# Design review: a minibinder against an Actinomycetes CMP/dCMP-type deaminase domain-containing protein

The binder covered a patch of this deaminase domain-containing protein where largely hydrophobic strand residues lay beside helices bearing both charged side chains and leucines.

Target sequence: MEREQHPEHPERRLLKRHESHVAEQMMERAAELAKDSHARTRHAALLVKDGSLVAWGINGVSLPGEDHCFCKVGEFDNHDRCRTHAEQRAISLGREGDGWRTLQGSQLLYVRLESDDSVRLDEPHYCARCSRLALSLGVQEWVFALSDGLVGYSAADYDRIAQLRW

Starting binder, 76 residues: RLPASYKKALSNAQIKLSAETSEEEADEVVAEESRKQGLSPEEIEEVKRLRRQILQKARSEGKDAQLEAIRFIMHN

In silico complex, binder last:
Amino acid sequence: MEREQHPEHPERRLLKRHESHVAEQMMERAAELAKDSHARTRHAALLVKDGSLVAWGINGVSLPGEDHCFCKVGEFDNHDRCRTHAEQRAISLGREGDGWRTLQGSQLLYVRLESDDSVRLDEPHYCARCSRLALSLGVQEWVFALSDGLVGYSAADYDRIAQLRW
Amino acid sequence: RLPASYKKALSNAQIKLSAETSEEEADEVVAEESRKQGLSPEEIEEVKRLRRQILQKARSEGKDAQLEAIRFIMHN
Repeated sequence: MEREQHPEHPERRLLKRHESHVAEQMMERAAELAKDSHARTRHAALLVKDGSLVAWGINGVSLPGEDHCFCKVGEFDNHDRCRTHAEQRAISLGREGDGWRTLQGSQLLYVRLESDDSVRLDEPHYCARCSRLALSLGVQEWVFALSDGLVGYSAADYDRIAQLRW
Repeated sequence: RLPASYKKALSNAQIKLSAETSEEEADEVVAEESRKQGLSPEEIEEVKRLRRQILQKARSEGKDAQLEAIRFIMHN
């Protein structure tokens, strides 16, 4: 597959026309799901494999017994204020199917809403812990909606950047 | 209001299903995920029926059936 690259951000692959219809449809689904979040900032993540939706998540207050709490240890002595990221929930759900086979070669599509329900287009979301988990489970690419269009980051490039910005 | 085991079975099954999955294949995936949750044969048939009802309602309303199934699972 030929990859188009952003001139100033070589890690960003611009999605091609033949893949954009499915990705746009999935981004619309993600935006709709994100509206169901009760958090102050509303996010959704979808895992897509071979054009099919294979997992989903919206952000919110962590539930008792959730396996991956992303609270910072030094900021909280307990988990009663922990938040769970949309991508963490999507990854956790995808692992429960056929495990890494479900996630192998998948794309993680991520949406954050503005207060008016429009999709926020300013910068990719980064999560250093989710990036490593996704990479280790075979997620191939992260996809974001930015002002220039839909862009993909290979899971390795996303992880490298997320770790540096941590 | 769904029992937690039903919700878990439906979630795990939905991960493996697409719009192109036949009803027969979908029923088998639902049955397998229900068995993993320890559901009885009667409960398995109830989960299958519930899934079909959700999809039929979504389609009759002109909605995205897969999205509505996800929303139902998330909220019940």

On the target, L53, V54, A55, W56 and I58 lay in strands, R29, E32, L33, D36 and L93 in helices, and E96 in a loop. The starting binder met this surface with helix 1, helix 4 and the loop residue D64. Every structure and binding outcome described here was computed, and none was measured in an experiment. Each design was made from, and compared with, the best one so far, called the baseline.

## 1. E68V

Binder E68, on helix 4, had no lasting contact with the target. With valine there, predicted affinity decreased. The model could not place the binder reliably, and the contacts did not explain the loss. The starting design remained the baseline.

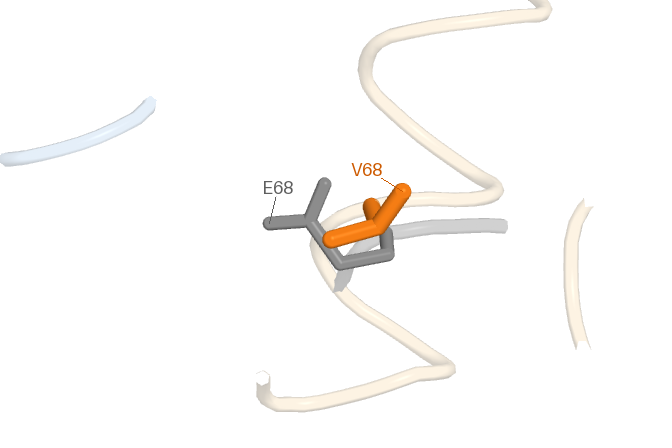
E68V is shown with the old side chain in gray and the new in orange; target residues, blue in other close-ups, are too distant to appear. Dashes in these pictures mark polar contacts in a single prediction; the discussion ignores those that don't recur across predictions.

## 2. Q14L

On binder helix 1, Q14 rested against target W56. Predicted binding was improved by leucine, and this design became the baseline. L14 touched the same tryptophan, probably giving its ring a better hydrophobic partner than the polar glutamine had.

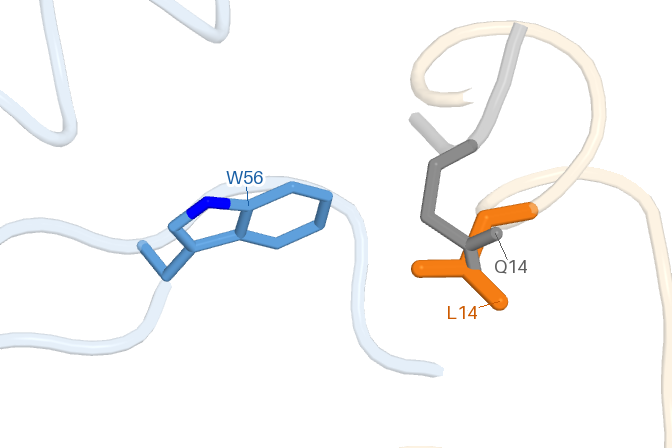
Q14L is shown beside target W56.

## 3. I15F

The neighbouring binder residue, I15, contacted target V54 and W56. Phenylalanine made the design far less likely to bind, by the model, and was not kept. No dependable binding arrangement emerged. The larger ring may have been hard to accommodate in this particular baseline.

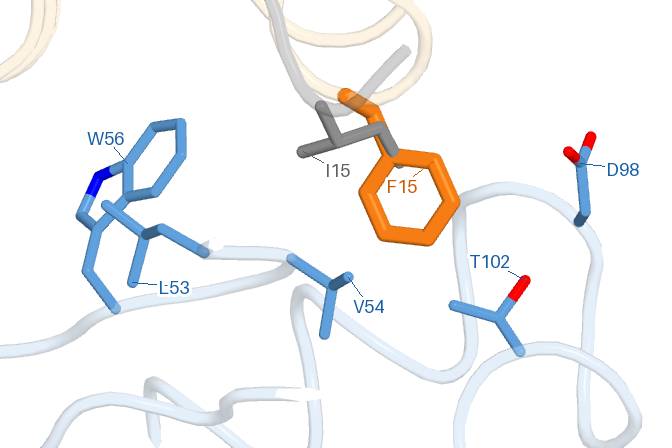
I15F is shown with target L53, V54, W56, D98 and T102.

## 4. R71K

From binder helix 4, R71 formed salt bridges with target E32 and D36 and a hydrogen bond to the E32 backbone. The predicted effect of lysine was strongly negative, so arginine stayed. The binder's placement became uncertain, suggesting that this baseline needed arginine's reach and broad hydrogen-bonding group as well as its charge.

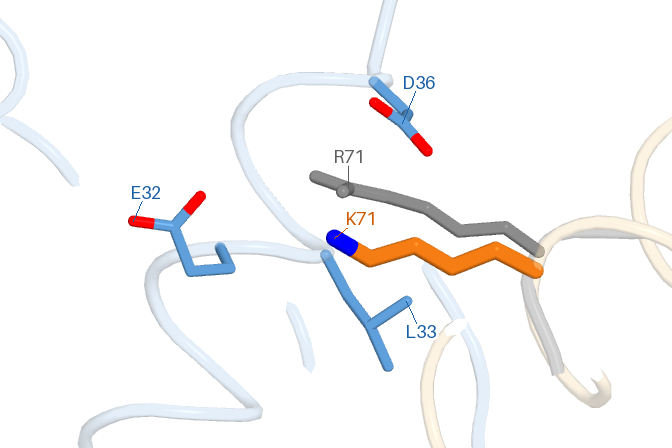
R71K is laid onto the earlier design's pose, near target E32, L33 and D36.

## 5. R51M

Binder R51 sat on helix 3 without consistently touching the target. Predicted affinity increased with methionine, which joined Q14L in the baseline. M51 made no regular contact either, although binder Q66 now touched target L53. Any benefit was probably indirect, and its cause remained unclear.

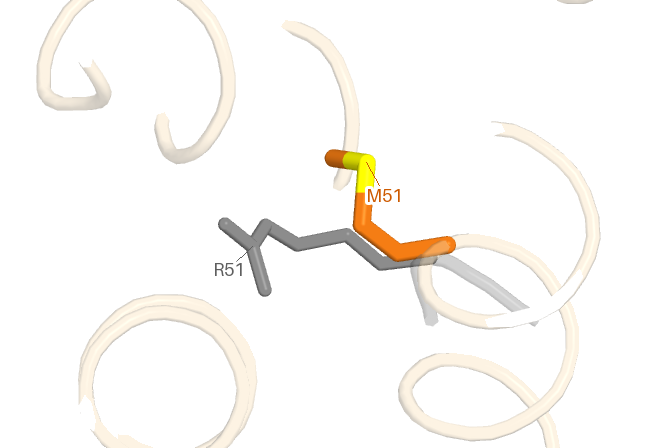
R51M is shown with no target residue near enough to draw.

## 6. S11A

S11, on binder helix 1, lay against target W56. Alanine left predicted binding essentially unchanged and was not adopted. A11 preserved the contact, which suggested that the serine hydroxyl contributed little.

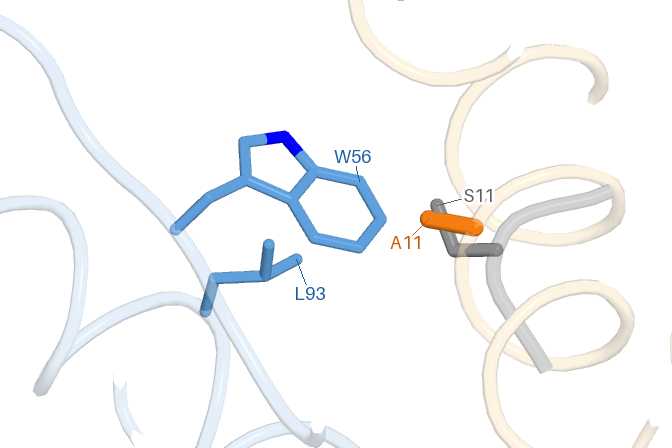
S11A is shown with target W56 and L93.

## 7. L14A+E23D+L67I

Binder L14 touched target W56, E23 on helix 2 had no stable target partner, and L67 on helix 4 lay against target E32 and L33. Together the mutations greatly reduced predicted binding, and the baseline stood. The model found no convincing placement. Shrinking L14 may have uncovered part of W56, but this design could not separate the mutations' effects.

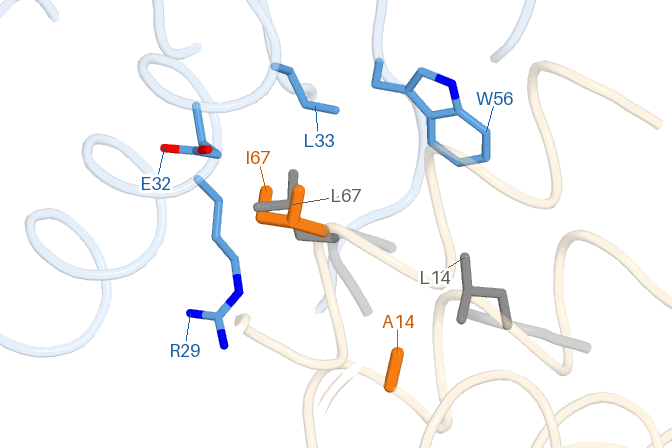
L67I and L14A are shown with target R29, E32, L33 and W56.

## 8. L14M+I15F+A65F

In the baseline, binder L14 contacted target W56, I15 contacted V54 and W56, and A65 on helix 4 had no persistent contact. The combination was more likely to bind, by the model, and became the baseline, with R51M retained.

F15 spread across target L53, V54, A55, W56 and L93, while M14 only grazed W56 and F65 found no regular partner. Binder K8 regained a salt bridge to target E96 seen in the starting design, L67 reached target R29, and M74 reached target D36. Binder S11 lost its contact with W56, and Q66 and I70 lost theirs with L53.

Since I15F alone had fared badly in design 3, its surroundings evidently mattered. Flexible methionine next door may have made room for the ring, but A65F and R51M also distinguished the two designs, so no single mutation could take the credit.

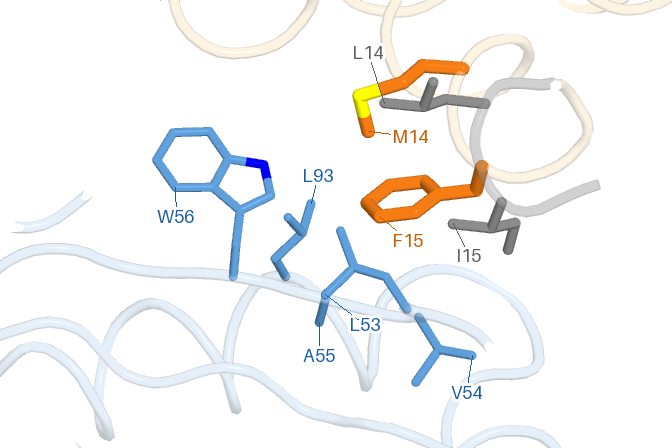
I15F and L14M are shown with target L53, V54, A55, W56 and L93.

## 9. R71K

Binder R71 still bridged target E32 and D36 and hydrogen-bonded to the E32 backbone. This time lysine had a roughly neutral predicted effect, and the baseline kept arginine. K71 lay against E32 and paired with its charge, but lacked the D36 bridge and the backbone bond. Binder L67 also lost target R29. The broader contacts around F15 may have made the interface more forgiving than in design 4.

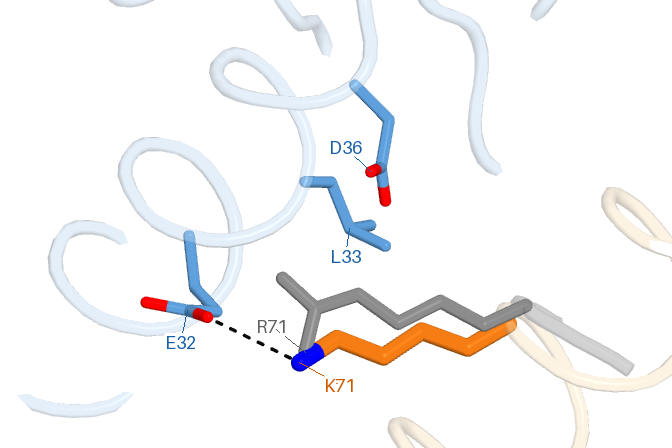
R71K is shown with target E32, L33 and D36.

## 10. F15L

Binder F15 covered target L53 through W56, along with L93. Predicted affinity decreased sharply with leucine, and phenylalanine was retained. L15 held L53, V54 and W56 but missed A55 and L93. Binder M14 and I73 settled against W56, while L67 left R29. The smaller side chain apparently could not span the strand and the helical L93 as the ring did.

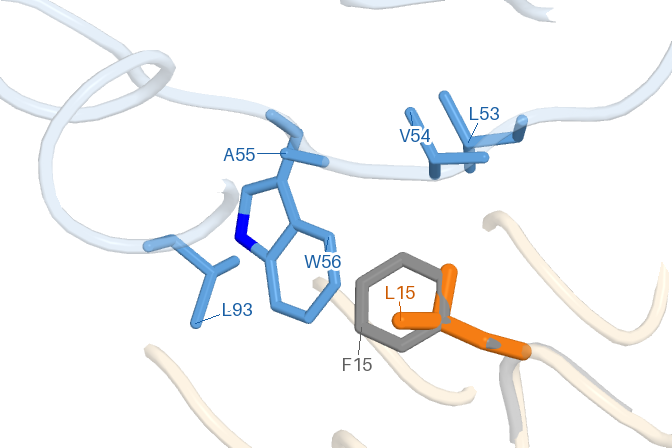
F15L is shown against target L53, V54, A55, W56 and L93.

## 11. L67I

Binder L67 lay against target R29, E32 and L33. Predicted binding was about the same with isoleucine, which was not carried forward. I67 kept R29 and L33, and binder R71 added packing against E32. Either aliphatic shape seemed to suit the site. This hinted that L67I alone had not caused the loss in design 7, though the baselines differed.

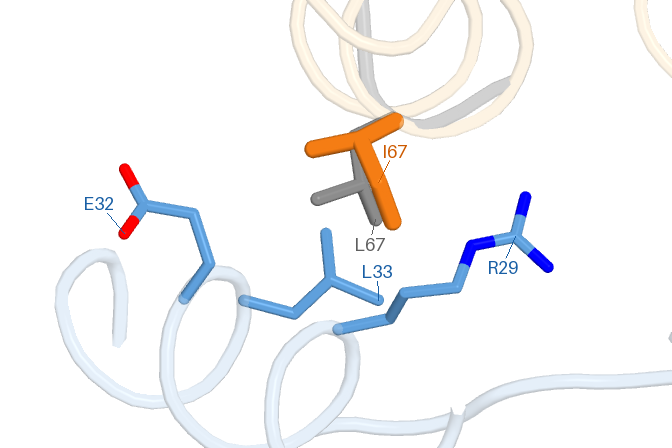
L67I is shown with target R29, E32 and L33.

## 12. L67H

Histidine next replaced the same binder leucine, which touched target R29, E32 and L33. The model rated this design much less likely to bind, and leucine stayed. The complex had no trustworthy arrangement. A flat, polar ring was probably a poor match for L33 and the hydrocarbon stems of its charged neighbours.

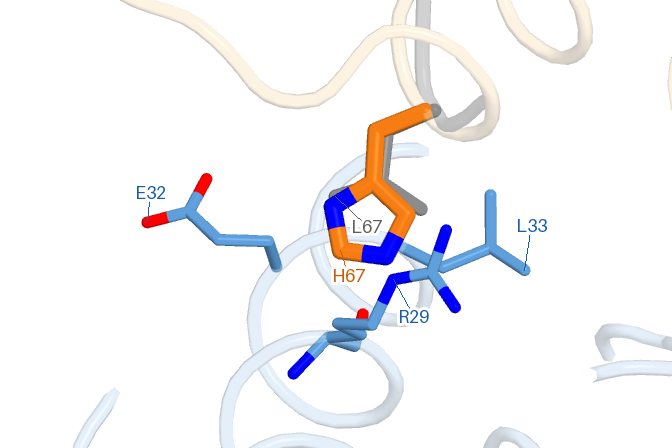
L67H is laid onto the earlier design's pose, beside target R29, E32 and L33.

## 13. R71N

Asparagine replaced binder R71, the partner of target E32 and D36. Predicted binding was severely reduced, leaving the baseline as it was. The binder could not be positioned with confidence. Short and neutral, asparagine presumably could not supply even the E32 charge pairing that lysine had preserved on this baseline.

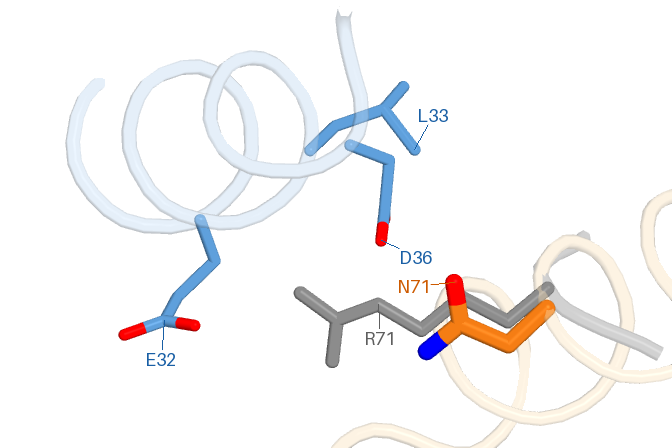
R71N is laid onto the earlier design's pose, with target E32, L33 and D36.

## 14. D64N

The binder's loop residue D64 formed a salt bridge with target R29. Asparagine caused a large decrease in predicted affinity and was dropped. The resulting placement was too uncertain to assign contacts. Because the two side chains are similar in size, loss of the negative charge was the likeliest cause.

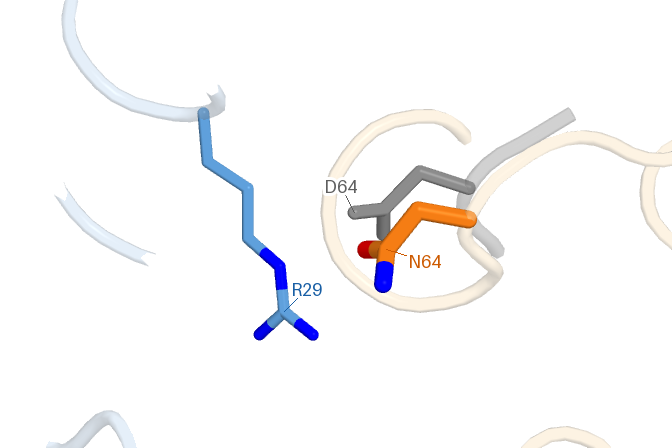
D64N is shown beside target R29.

## 15. M74E

M74, on binder helix 4, leaned on target D36 and W56. Glutamate had a strongly negative predicted effect, so methionine remained. E74 hydrogen-bonded to W56 and touched target I58. Binder S11 and M14 gained contact with W56, and D64 packed against R29 as L67 lost it. These additions probably could not repay the cost of putting a negative charge against hydrophobic surface and near acidic D36.

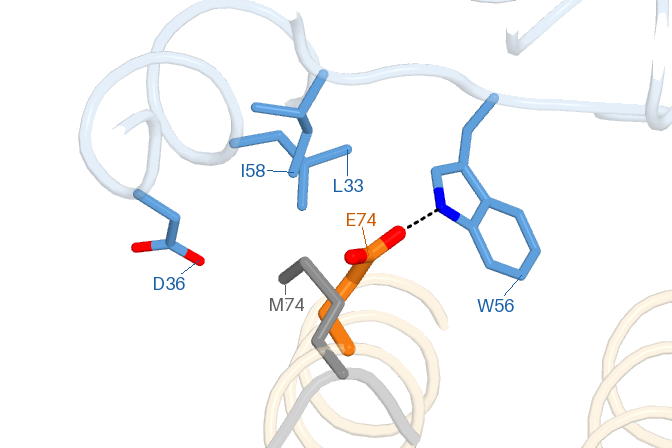
M74E is shown with target L33, D36, W56 and I58.

## 16. F15E

Glutamate replaced binder F15, whose ring spanned target L53 through W56 and L93. Predicted affinity fell steeply, and the mutation was discarded. E15 touched only target S52. The binder's K8 and R71 lost their salt bridges to E96 and E32 respectively, and L67 lost R29, although M14 and I73 gained W56 and I70 gained L53. The hydrophobic patch likely disfavored a carboxylate, with effects across the interface.

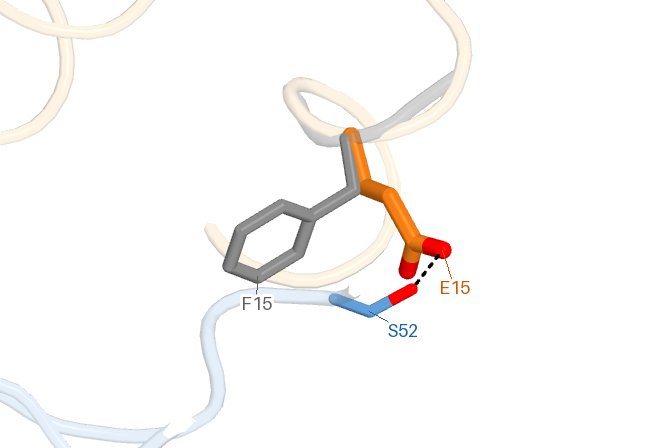
F15E is shown near target S52, with the old binder laid onto the new pose.

## 17. K8N

K8, on binder helix 1, made a salt bridge with target E96. With asparagine the design was far less likely to bind, by the model, and lysine was kept. N8 only brushed E96, and no other contacts changed, which pointed to the missing salt bridge as the cause.

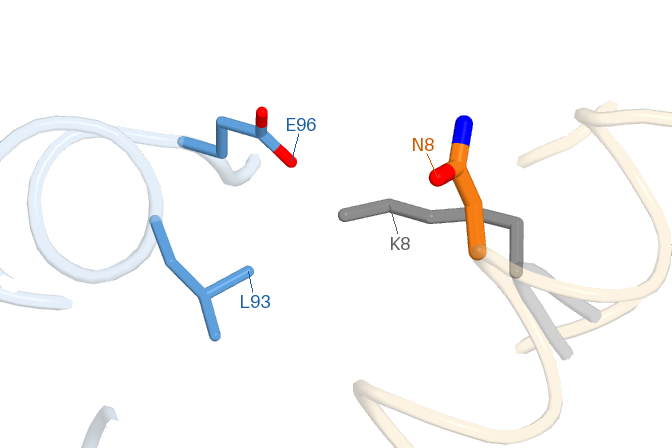
K8N is shown with target L93 and E96.

## 18. D64F

Phenylalanine replaced binder D64, the charge partner of target R29. Predicted binding was greatly reduced, and the baseline held. F64 lay against R29, but the binder shifted, Q66 lost its hydrogen bond to R29, and L67 lost contact with it too. As with asparagine, a neutral residue seemed unable to stand in for the acid.

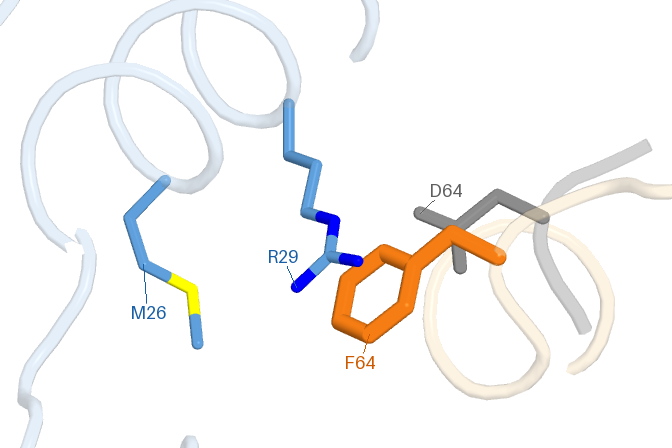
D64F is shown with target M26 and R29.

## The final design

Design 8 was the best overall. It carried Q14M+I15F+R51M+A65F relative to the start, with far better predicted binding and a confidently modelled interface.

Final binder: RLPASYKKALSNAMFKLSAETSEEEADEVVAEESRKQGLSPEEIEEVKRLMRQILQKARSEGKDFQLEAIRFIMHN

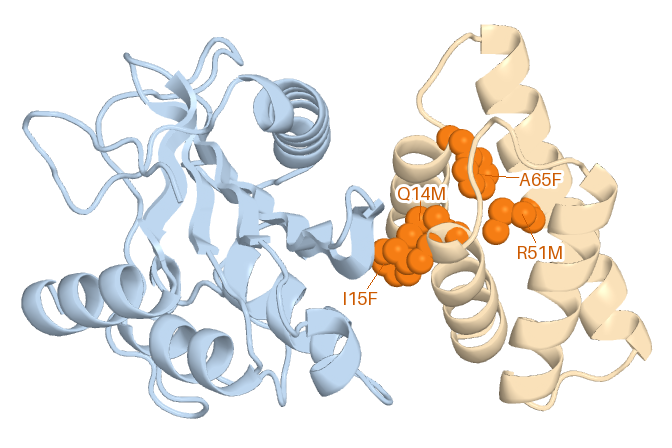
The final complex is shown with the target in pale blue, the binder in pale orange and the side chains that differ from the start as orange spheres.

## What this target wants from a binder

The predictions favored hydrophobic cover over the target's strand residues, supported by complementary charges. At binder position 15, phenylalanine spanned target L53 through W56 and L93 and clearly outperformed leucine, but it succeeded only in the background containing M14, M51 and F65. On helix 4, leucine or isoleucine at 67 suited target L33, and methionine at 74 suited W56. Binder I70 touched both of those target residues and Q66 hydrogen-bonded to R29, though neither was mutated.

The favored charges were lysine at binder position 8 for target E96, aspartate at 64 for R29, and arginine at 71 for E32 and D36. Lysine at 71 was tolerated only on the later baseline. The predictions argued against neutralizing any of these positions, placing acids at 15 or 74, or putting histidine at 67. Mutations without direct contacts also moved predicted binding in both directions, so those positions could not be treated as free to vary.